The starting design was a 70-residue helical minibinder against an immunity protein from Leuconostoc.

Target sequence: MTKKTIQVDNLTLKYGENVIVDNASFTAISGDIIGIIGENGAGKTTLFKALVGLKNIYSGEVSSFGTSLKTDESKYKQNIGFVPDSPYILEMLTGYEFLNFISSMWSIKTNWEEIDSLSRKLAIHDHLDEYLINYSFGMKKKMSILTAMIHHPKIIILDEPLNGLDFVSANNVLKFIEYFAQNGGTVIYSTHQLGILAKNVNRLFLLKEKKIIDVPDIDKMLKESNSENIEEYYINNMSDEHDK

Starting design: MSEEKLRRLRKSLKNAMIFMIEFMASDENQEEGMEKFLRRMRKLARRRGNDRLLEIVEEVFEEYFGERRR

This is the structural model for those sequences.
Amino acid sequence: MTKKTIQVDNLTLKYGENVIVDNASFTAISGDIIGIIGENGAGKTTLFKALVGLKNIYSGEVSSFGTSLKTDESKYKQNIGFVPDSPYILEMLTGYEFLNFISSMWSIKTNWEEIDSLSRKLAIHDHLDEYLINYSFGMKKKMSILTAMIHHPKIIILDEPLNGLDFVSANNVLKFIEYFAQNGGTVIYSTHQLGILAKNVNRLFLLKEKKIIDVPDIDKMLKESNSENIEEYYINNMSDEHDK
Amino acid sequence: MSEEKLRRLRKSLKNAMIFMIEFMASDENQEEGMEKFLRRMRKLARRRGNDRLLEIVEEVFEEYFGERRR
């Protein structure tokens, strides 16, 4: 039996009459690390918001482990961790207070051993007793990742998780993503750092012309398009060369 | 605590509350979720003895639930 963690059937997303995603279908399974690439404004963030239940679906179906977002939204969301590009944190709290607050909102007891381990992987453990207002932007993004894990989701969706991070912090986040997937998780993320994405994902989706295209073999795609790397492919195939 | 810092903290509270409740709750449970969020913040503010934080929490509570008292 397939172990589908996400299933999307005929998904259409709109803002008013403006179609953002048109009749898209795809699946994900345990261990997937899916990178999504597309032009700025192509709808990557809109897609992520729809997958986590923050954007209403015009038509189609989204489910996780057989649980439909439409029919049992609360159960669906229990399996999903979401890390938006802009961190939404309670700046008046310390890291410890914020993590405990999030745990209480999920009605679970804070697992401090797990938090100790994850915060060390993200290199923010030594800052957990500091107020979040004093965190750098990069530290706030790492805290967002940590809070997204509190309810033990099987799927994590990250919108530009590397944006604003220095090299070391970006590496911490990429290693966390690999760790999560190796332990049976499903990851979907976007980044404008295409070289890093190509090296760290095992599946690639293209968001182009309102369609989502599953690329089964990145190396084959590059070879057939005469592209040396994903950046060259993007420049030559994800923009409209006919208008030049 | 400066007025600019108070405005920032109020905005941080509202933005985080909205994001978390929209994400964590179904449409039909969002009001209940917001109330739970604010009651937990009130308890934390009282535990700290932080009157300015408590004021921020009560202002946000009144903004979203004040009309229901009538």
């Amino acid at each position: 039996m397939t172990k589908k963690t996400i299933q999307v059937d005929n998904l259409t997303l709109k803002y008013g009459e403006n179609v953002i995603v048109d009749n898209a279908s795809f699946t994900a399974i345990s261990g997937d690390i899916i990178g999504i690439i597309g032009e700025n404004g192509a709808g990557k963030t809109t897609l992520f918001k729809a997958l986590v239940g923050l954007k209403n679906i015009y038509s189609g179906e989204v489910s996780s482990f057989g649980t439909s977002l439409k029919t049992d939204e609360s159960k669906y969301k229990q399996n999903i961790g979401f890390v938006p590009d802009s961190p939404y944190i309670l700046e008046m709290l310390t890291g410890y207070e914020f993590l405990n607050f999030i745990s209480s909102m999920w009605s679970i007891k804070t697992n401090w051993e797990e938090i100790d381990s994850l915060s060390r992987k993200l290199a923010i453990h030594d800052h957990l007793d500091e107020y979040l207002i004093n965190y750098s932007f990069g530290m706030k993004k790492k805290m967002s990742i940590l809070t997204a894990m509190i309810h033990h989701p099987k799927i994590i969706i990250l919108d530009e998780p590397l944006n604003g991070l220095d090299f070391v912090s970006a590496n911490n986040v990429l290693k966390f993503i690999e760790y999560f997937a190796q332990n049976g998780g499903t990851v979907i993320y976007s980044t404008h750092q295409l070289g890093i994405l190509a090296k760290n994902v095992n599946r690639l989706f293209l968001l182009k012309e309102k369609k989502i295209i599953d690329v089964p073999d990145i190396d084959k795609m590059l070879k057939e398009s005469n592209s040396e790397n994903i950046e060259e492919y993007y420049i030559n195939n994800m923009s409209d060369e006919h208008d030049k | 605590m400066s007025e600019e810092k108070l405005r920032r903290l109020r905005k941080s509270l509202k933005n985080a509350m909205i994001f978390m409740i929209e994400f964590m709750a179904s449409d039909e449970n969002q009001e209940e979720g917001m109330e739970k969020f604010l009651r937990r913040m009130r308890k934390l503010a009282r535990r700290r003895g932080n009157d300015r934080l408590l004021e921020i929490v009560e202002e946000v509570f009144e903004e979203y639930f004040g009309e229901r008292r009538r």

All structures were computed rather than measured, and each outcome came from comparing the scores of predicted interfaces.

The binder's first helix ran across the target from Glu91 to Lys77, laying Ala16, Phe19, Met20 and Phe23 on a hydrophobic surface that included the target's Phe82, Tyr88, Leu90 and Ile102. Its second helix covered the target's Leu93, Phe101 and Met105, and its third reached Met92. Below, mutated residues are the binder's, and the residues they contact are the target's.

## Trial 1: L13K and F23W

Leu13 grazed Leu90 and Met92, while Phe23 packed against Val52, Ile80, Phe82 and Trp106. The pair scored far below the starting design. The binder could no longer be placed with confidence, so contacts offered no explanation. A charge beside hydrophobic residues or an oversized ring could each have been responsible.

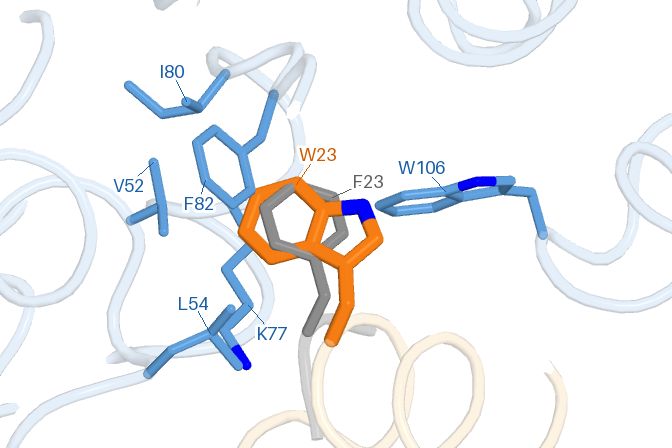
F23W near the target's Val52, Ile80, Phe82 and Trp106, with the old side chain gray, the new one orange and target residues blue. Here and below, any dashes link polar atoms that lie close in one sampled model; the text follows the consensus of the predictions, so the two can differ.

## Trial 2: S12N and R48K

Ser12 hydrogen-bonded to the backbone of Ile89 and Glu91. Arg48 formed a salt bridge with Glu97, bonded to the Met92 backbone and touched Tyr131. The mutations were predicted to stabilize the complex, and both were carried forward. Asn12 kept serine's backbone bonds, whereas Lys48 merely rested against Glu97. The binder's Met41 gained Leu90 and its Ile56 gained Met92, so closer hydrophobic packing may have outweighed the losses.

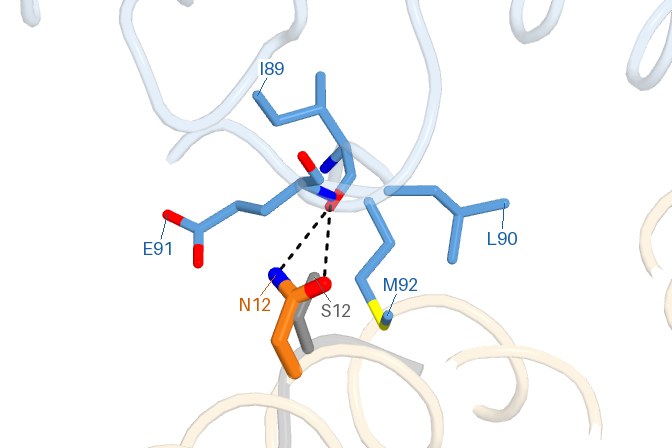
S12N beside the target's Ile89, Leu90, Glu91 and Met92.

## Trial 3: M20L and K36E

Met20 lay on Leu90 and Ile102, and Lys36 touched Met105 and bonded to its backbone. The score was about level with the best design so far, which was retained. Leu20 kept only Ile102, and Glu36 had no steady partner, suggesting that the lost contacts contributed little.

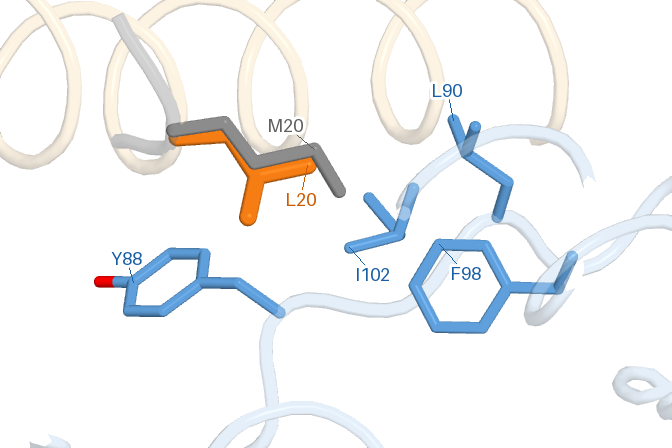
M20L among the target's Tyr88, Leu90, Phe98 and Ile102.

## Trial 4: L9A and F37Y

Leu9 rested on Met92, and Phe37 on Leu90, Phe101 and Met105. The predicted effect was strongly negative. Ala9 lost Met92, Tyr37 held only Met105, and the binder's Asn12 backbone bonds and Arg8 salt bridge disappeared. Alanine may have been too short, or the tyrosine hydroxyl unsuited to a nonpolar patch.

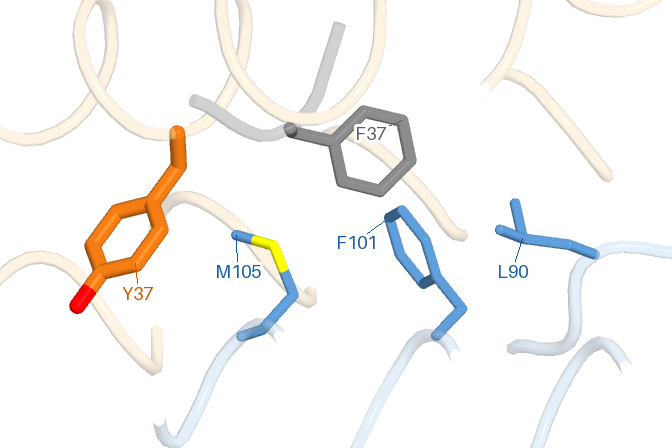
F37Y with the target's Leu90, Phe101 and Met105.

## Trial 5: L9M and N12D

Leu9 touched Met92, and Asn12 bonded to the backbone of Ile89 and Glu91. This variant was inferior by the score. Met9 still reached Met92, but Asp12 lost the bonds and put a negative charge near Glu91. Aspartate cannot donate hydrogen bonds as serine and asparagine do, which made it the likelier cause.

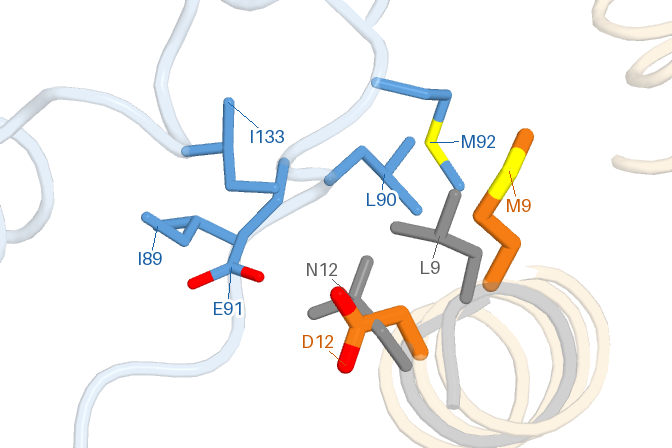
N12D and L9M along the target's Ile89 to Met92, with Ile133.

## Trial 6: R40Y and R52N

Arg40 bonded to the Ser104 backbone, and Arg52 only brushed Met92. The predicted effect was roughly neutral, and neither mutation was kept. Tyr40 hydrogen-bonded to Asn100 and packed against Phe101 and Ser104, while Asn52 made no lasting contact. One set of contacts had apparently replaced another of similar value.

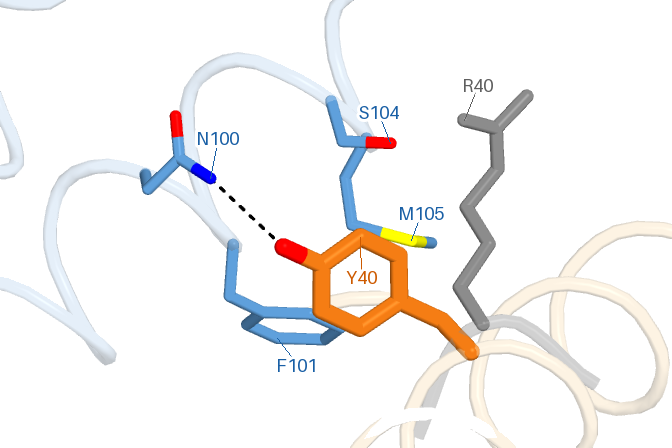
R40Y near the target's Asn100, Phe101, Ser104 and Met105.

## Trial 7: E22S and D27E

Glu22 bonded to Lys77 through its own backbone, and Asp27 lay loosely by Asn56 and Glu73. The score hardly moved, so the best design so far stood. Ser22 lost the bond, and both new residues only skimmed the target, suggesting that these side chains mattered little.

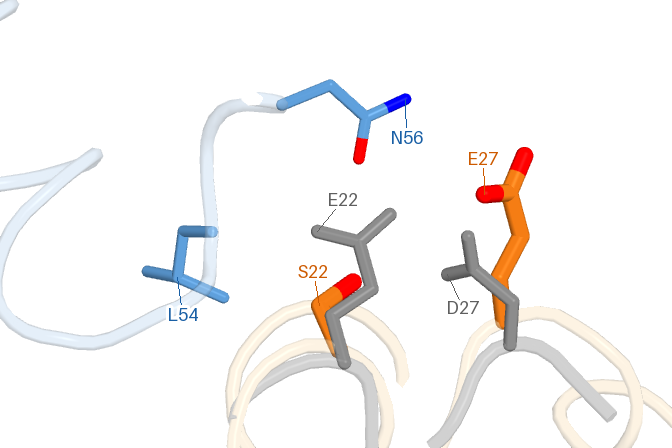
E22S and D27E near the target's Leu54 and Asn56.

## Trial 8: R8K and A25G

Arg8 formed a salt bridge with Glu91, and the Ala25 backbone bonded to Lys77. Together the mutations were predicted to destabilize the complex. Both interactions vanished. The shorter lysine may have held Glu91 less readily, and glycine may have loosened the binder's loop.

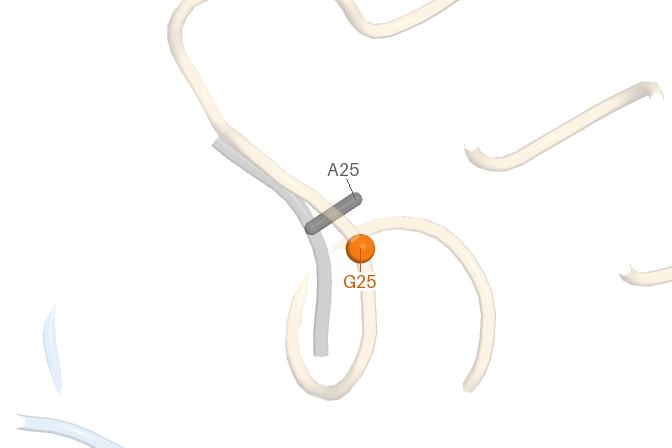
A25G, with no target residue close enough to be drawn.

## Trial 9: A25R and L44F

Ala25 made its backbone bond to Lys77, and Leu44 sat against Leu93. The result scored below the best design so far. Arg25 lost the bond. Phe44 added Glu97 and Phe101, but the binder's Met41 lost Leu93. The ring may have crowded its neighbor, although both mutations at position 25 had also coincided with a lost bond and a lower score.

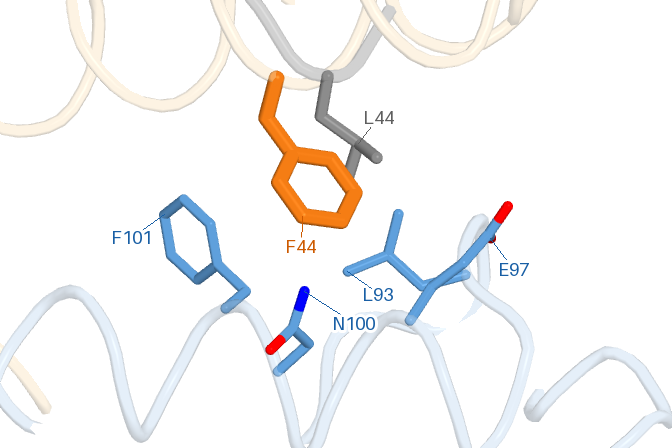
L44F beside the target's Leu93, Glu97, Asn100 and Phe101.

## Trial 10: N12K and S26R

Asn12 bonded to the backbone of Ile89 and Glu91, while Ser26 scarcely reached Glu73. By the score, this design was far inferior. Arg26 touched Ser74. Lys12 formed a salt bridge with Glu91, but the binder's Arg8 lost its own, the backbone bonds were gone, and the new charge lay near Lys140. As with aspartate, charge seemed a poor substitute for those bonds.

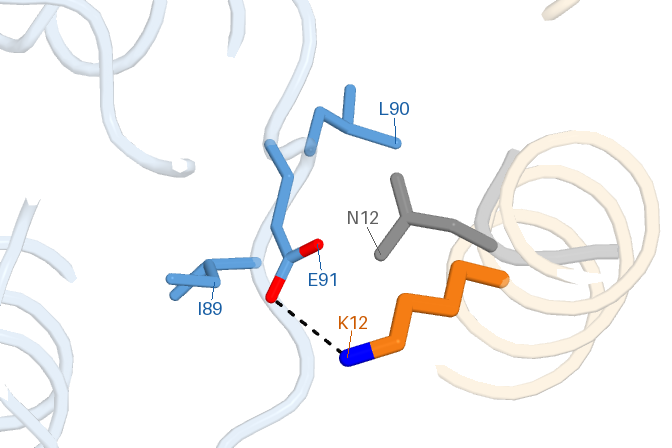
N12K facing the target's Ile89, Leu90 and Glu91.

## Trial 11: M24Y and R40M

Met24 packed against Met105 and Trp106, and Arg40 bonded to the Ser104 backbone. The pair was predicted to destabilize the complex severely. Tyr24 kept the same partners, and Met40 traded the bond for packing on Phe101, Ser104 and Met105. The binder's Met41 lost Leu90 and Leu93, so the bulky tyrosine may have wedged the surfaces apart, though its effect was not isolated.

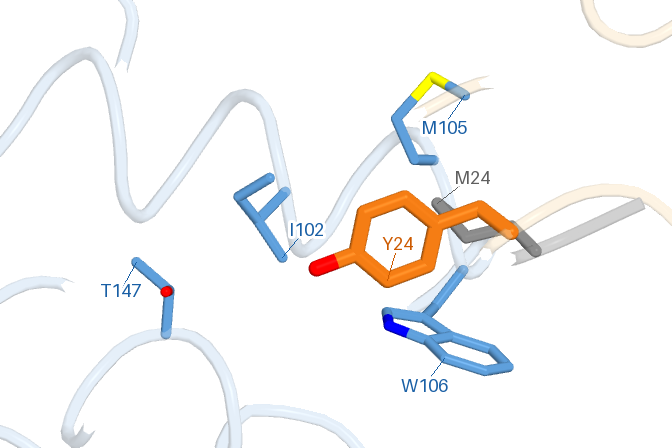
M24Y with the target's Ile102, Met105, Trp106 and Thr147.

## Trial 12: F23T and M41L

Phe23 contacted Val52, Ile80, Phe82 and Trp106, with a backbone bond to Lys77. Met41 lay on Leu90, Leu93 and Phe101. The predicted effect was positive, and this became the best design so far. Thr23 touched only Leu54, while Leu41 kept methionine's partners. The binder's Met24 gained Ile102, and its Ala25 gained Ser74 and Trp106. Removing the ring may have let this loop settle closer, or the less flexible leucine may have helped.

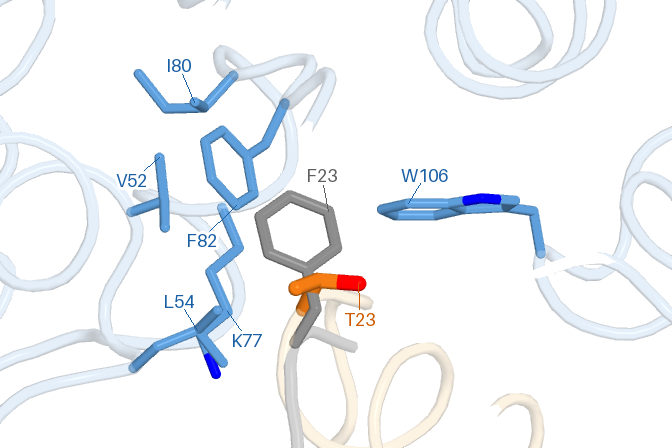
F23T among the target's Val52, Leu54, Lys77, Ile80, Phe82 and Trp106.

## Trial 13: L13Q and L44K

Leu13 lightly touched Leu90, and Leu44 packed against Leu93. The variant scored far below the best design so far. Gln13 took over the backbone bonds to Ile89 and Glu91 from the binder's Asn12, and the Arg8 salt bridge broke. Lys44 lay against Leu93 and Glu97. A polar residue at position 13 probably disturbed how the first helix sat, though lysine may have contributed.

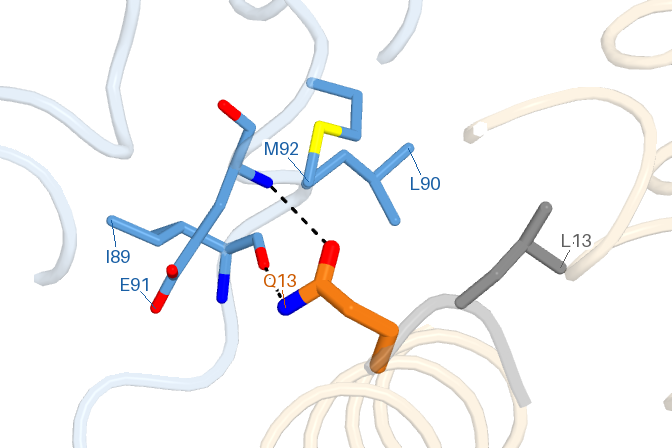
L13Q beside the target's Ile89, Leu90, Glu91 and Met92.

## Trial 14: L13R and K48P

Leu13 was in slight contact with Leu90, and Lys48 rested on Glu97. A large destabilization was predicted. Arg13 touched Met92, Pro48 had no steady partner, and the binder shifted, losing the Arg8 salt bridge and the Asn12 bond to Ile89. Proline could have distorted the second helix, but every polar replacement of Leu13 had accompanied a steep drop.

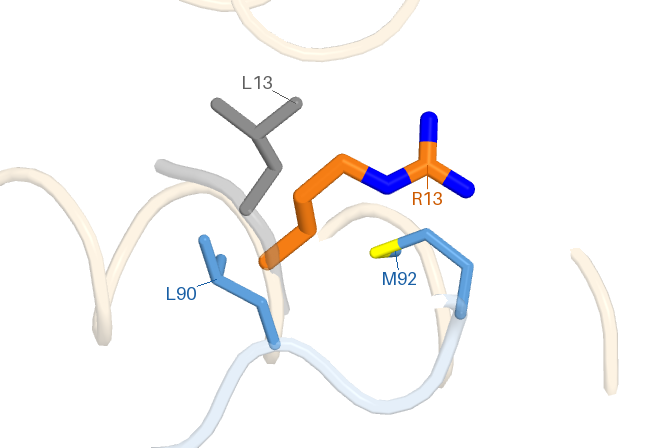
L13R near the target's Leu90 and Met92.

## Trial 15: M24L and R40K

Met24 lay against Ile102, Met105 and Trp106, and Arg40 bonded to the Ser104 backbone. The score was essentially unchanged, and the mutations were not adopted. Leu24 kept Met105 and Trp106, while Lys40 bonded to Ser104 and touched Phe101 and Met105. Both conservative swaps appeared to preserve what mattered.

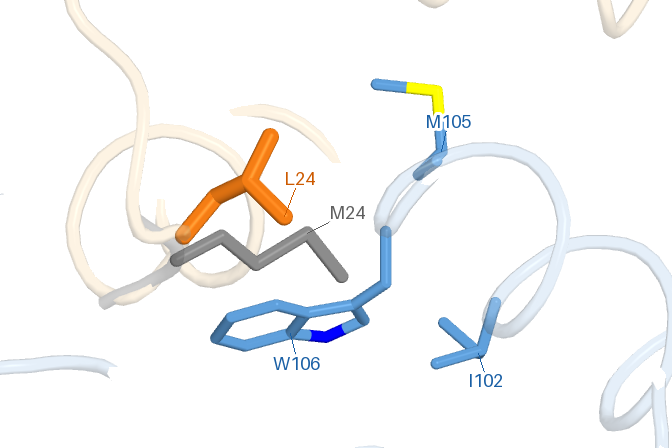
M24L against the target's Ile102, Met105 and Trp106.

## Trial 16: F19L and R40E

Phe19 packed against Phe82, Pro84 and Tyr88, and Arg40 bonded to the Ser104 backbone. The predicted effect was negative. Leu19 no longer reached Phe82, and Glu40 touched Phe101 and Met105 without the bond. The binder's Met24 and Ala25 also lost the packing gained in trial 12. Either the smaller hydrophobe or the missing hydrogen-bond donor could explain the decline.

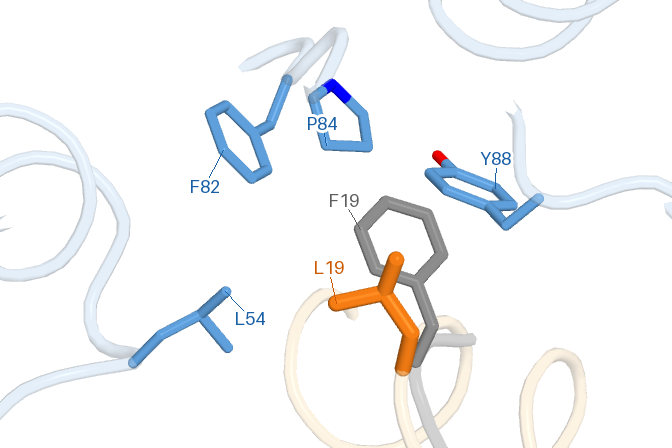
F19L with the target's Leu54, Phe82, Pro84 and Tyr88.

## The final design

The best design overall came from trial 12 and carried S12N, F23T, M41L and R48K. It scored above the starting design, and its interface was predicted with confidence.

Final sequence: MSEEKLRRLRKNLKNAMIFMIETMASDENQEEGMEKFLRRLRKLARRKGNDRLLEIVEEVFEEYFGERRR

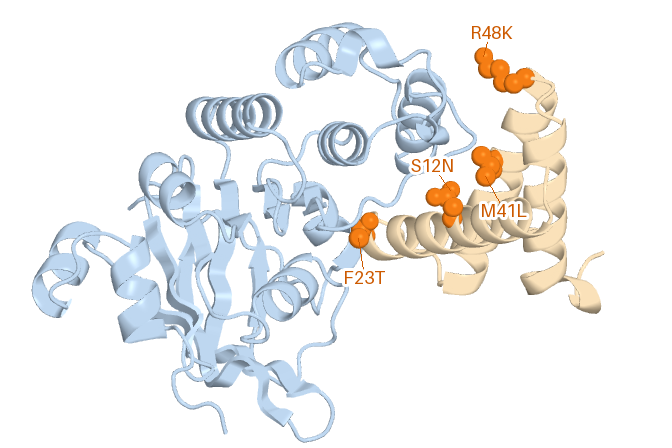
The final complex, with the target pale blue, the binder pale orange and side chains that differ from the start as orange spheres.

## What the predictions favored

Because mutations came in pairs, preferences at single positions remain inferences. The predictions favored a hydrophobic center, with the binder's Phe19 on the target's Phe82, Pro84 and Tyr88, and its Phe37 and Leu41 on Leu90 and Phe101. Leucines at binder positions 9 and 44 covered the target's Met92 and Leu93, and methionine or leucine served at 20 and 24. Threonine at 23 accompanied closer packing of the following loop.

Along the target's Ile89 to Glu91, they favored a small, neutral hydrogen-bond donor at binder position 12, with Arg8 pairing with Glu91 and Leu13 left in place despite its slight contact. At position 40, arginine, lysine and tyrosine, all able to donate a hydrogen bond, were tolerated.

Changes to avoid, by the predictions, were a charge at 12, polar residues at 13, larger aromatics at 23, 24, 37 or 44, replacement of Ala25, and proline at 48. Extra contacts from a new side chain were a poor guide when its neighbors lost theirs.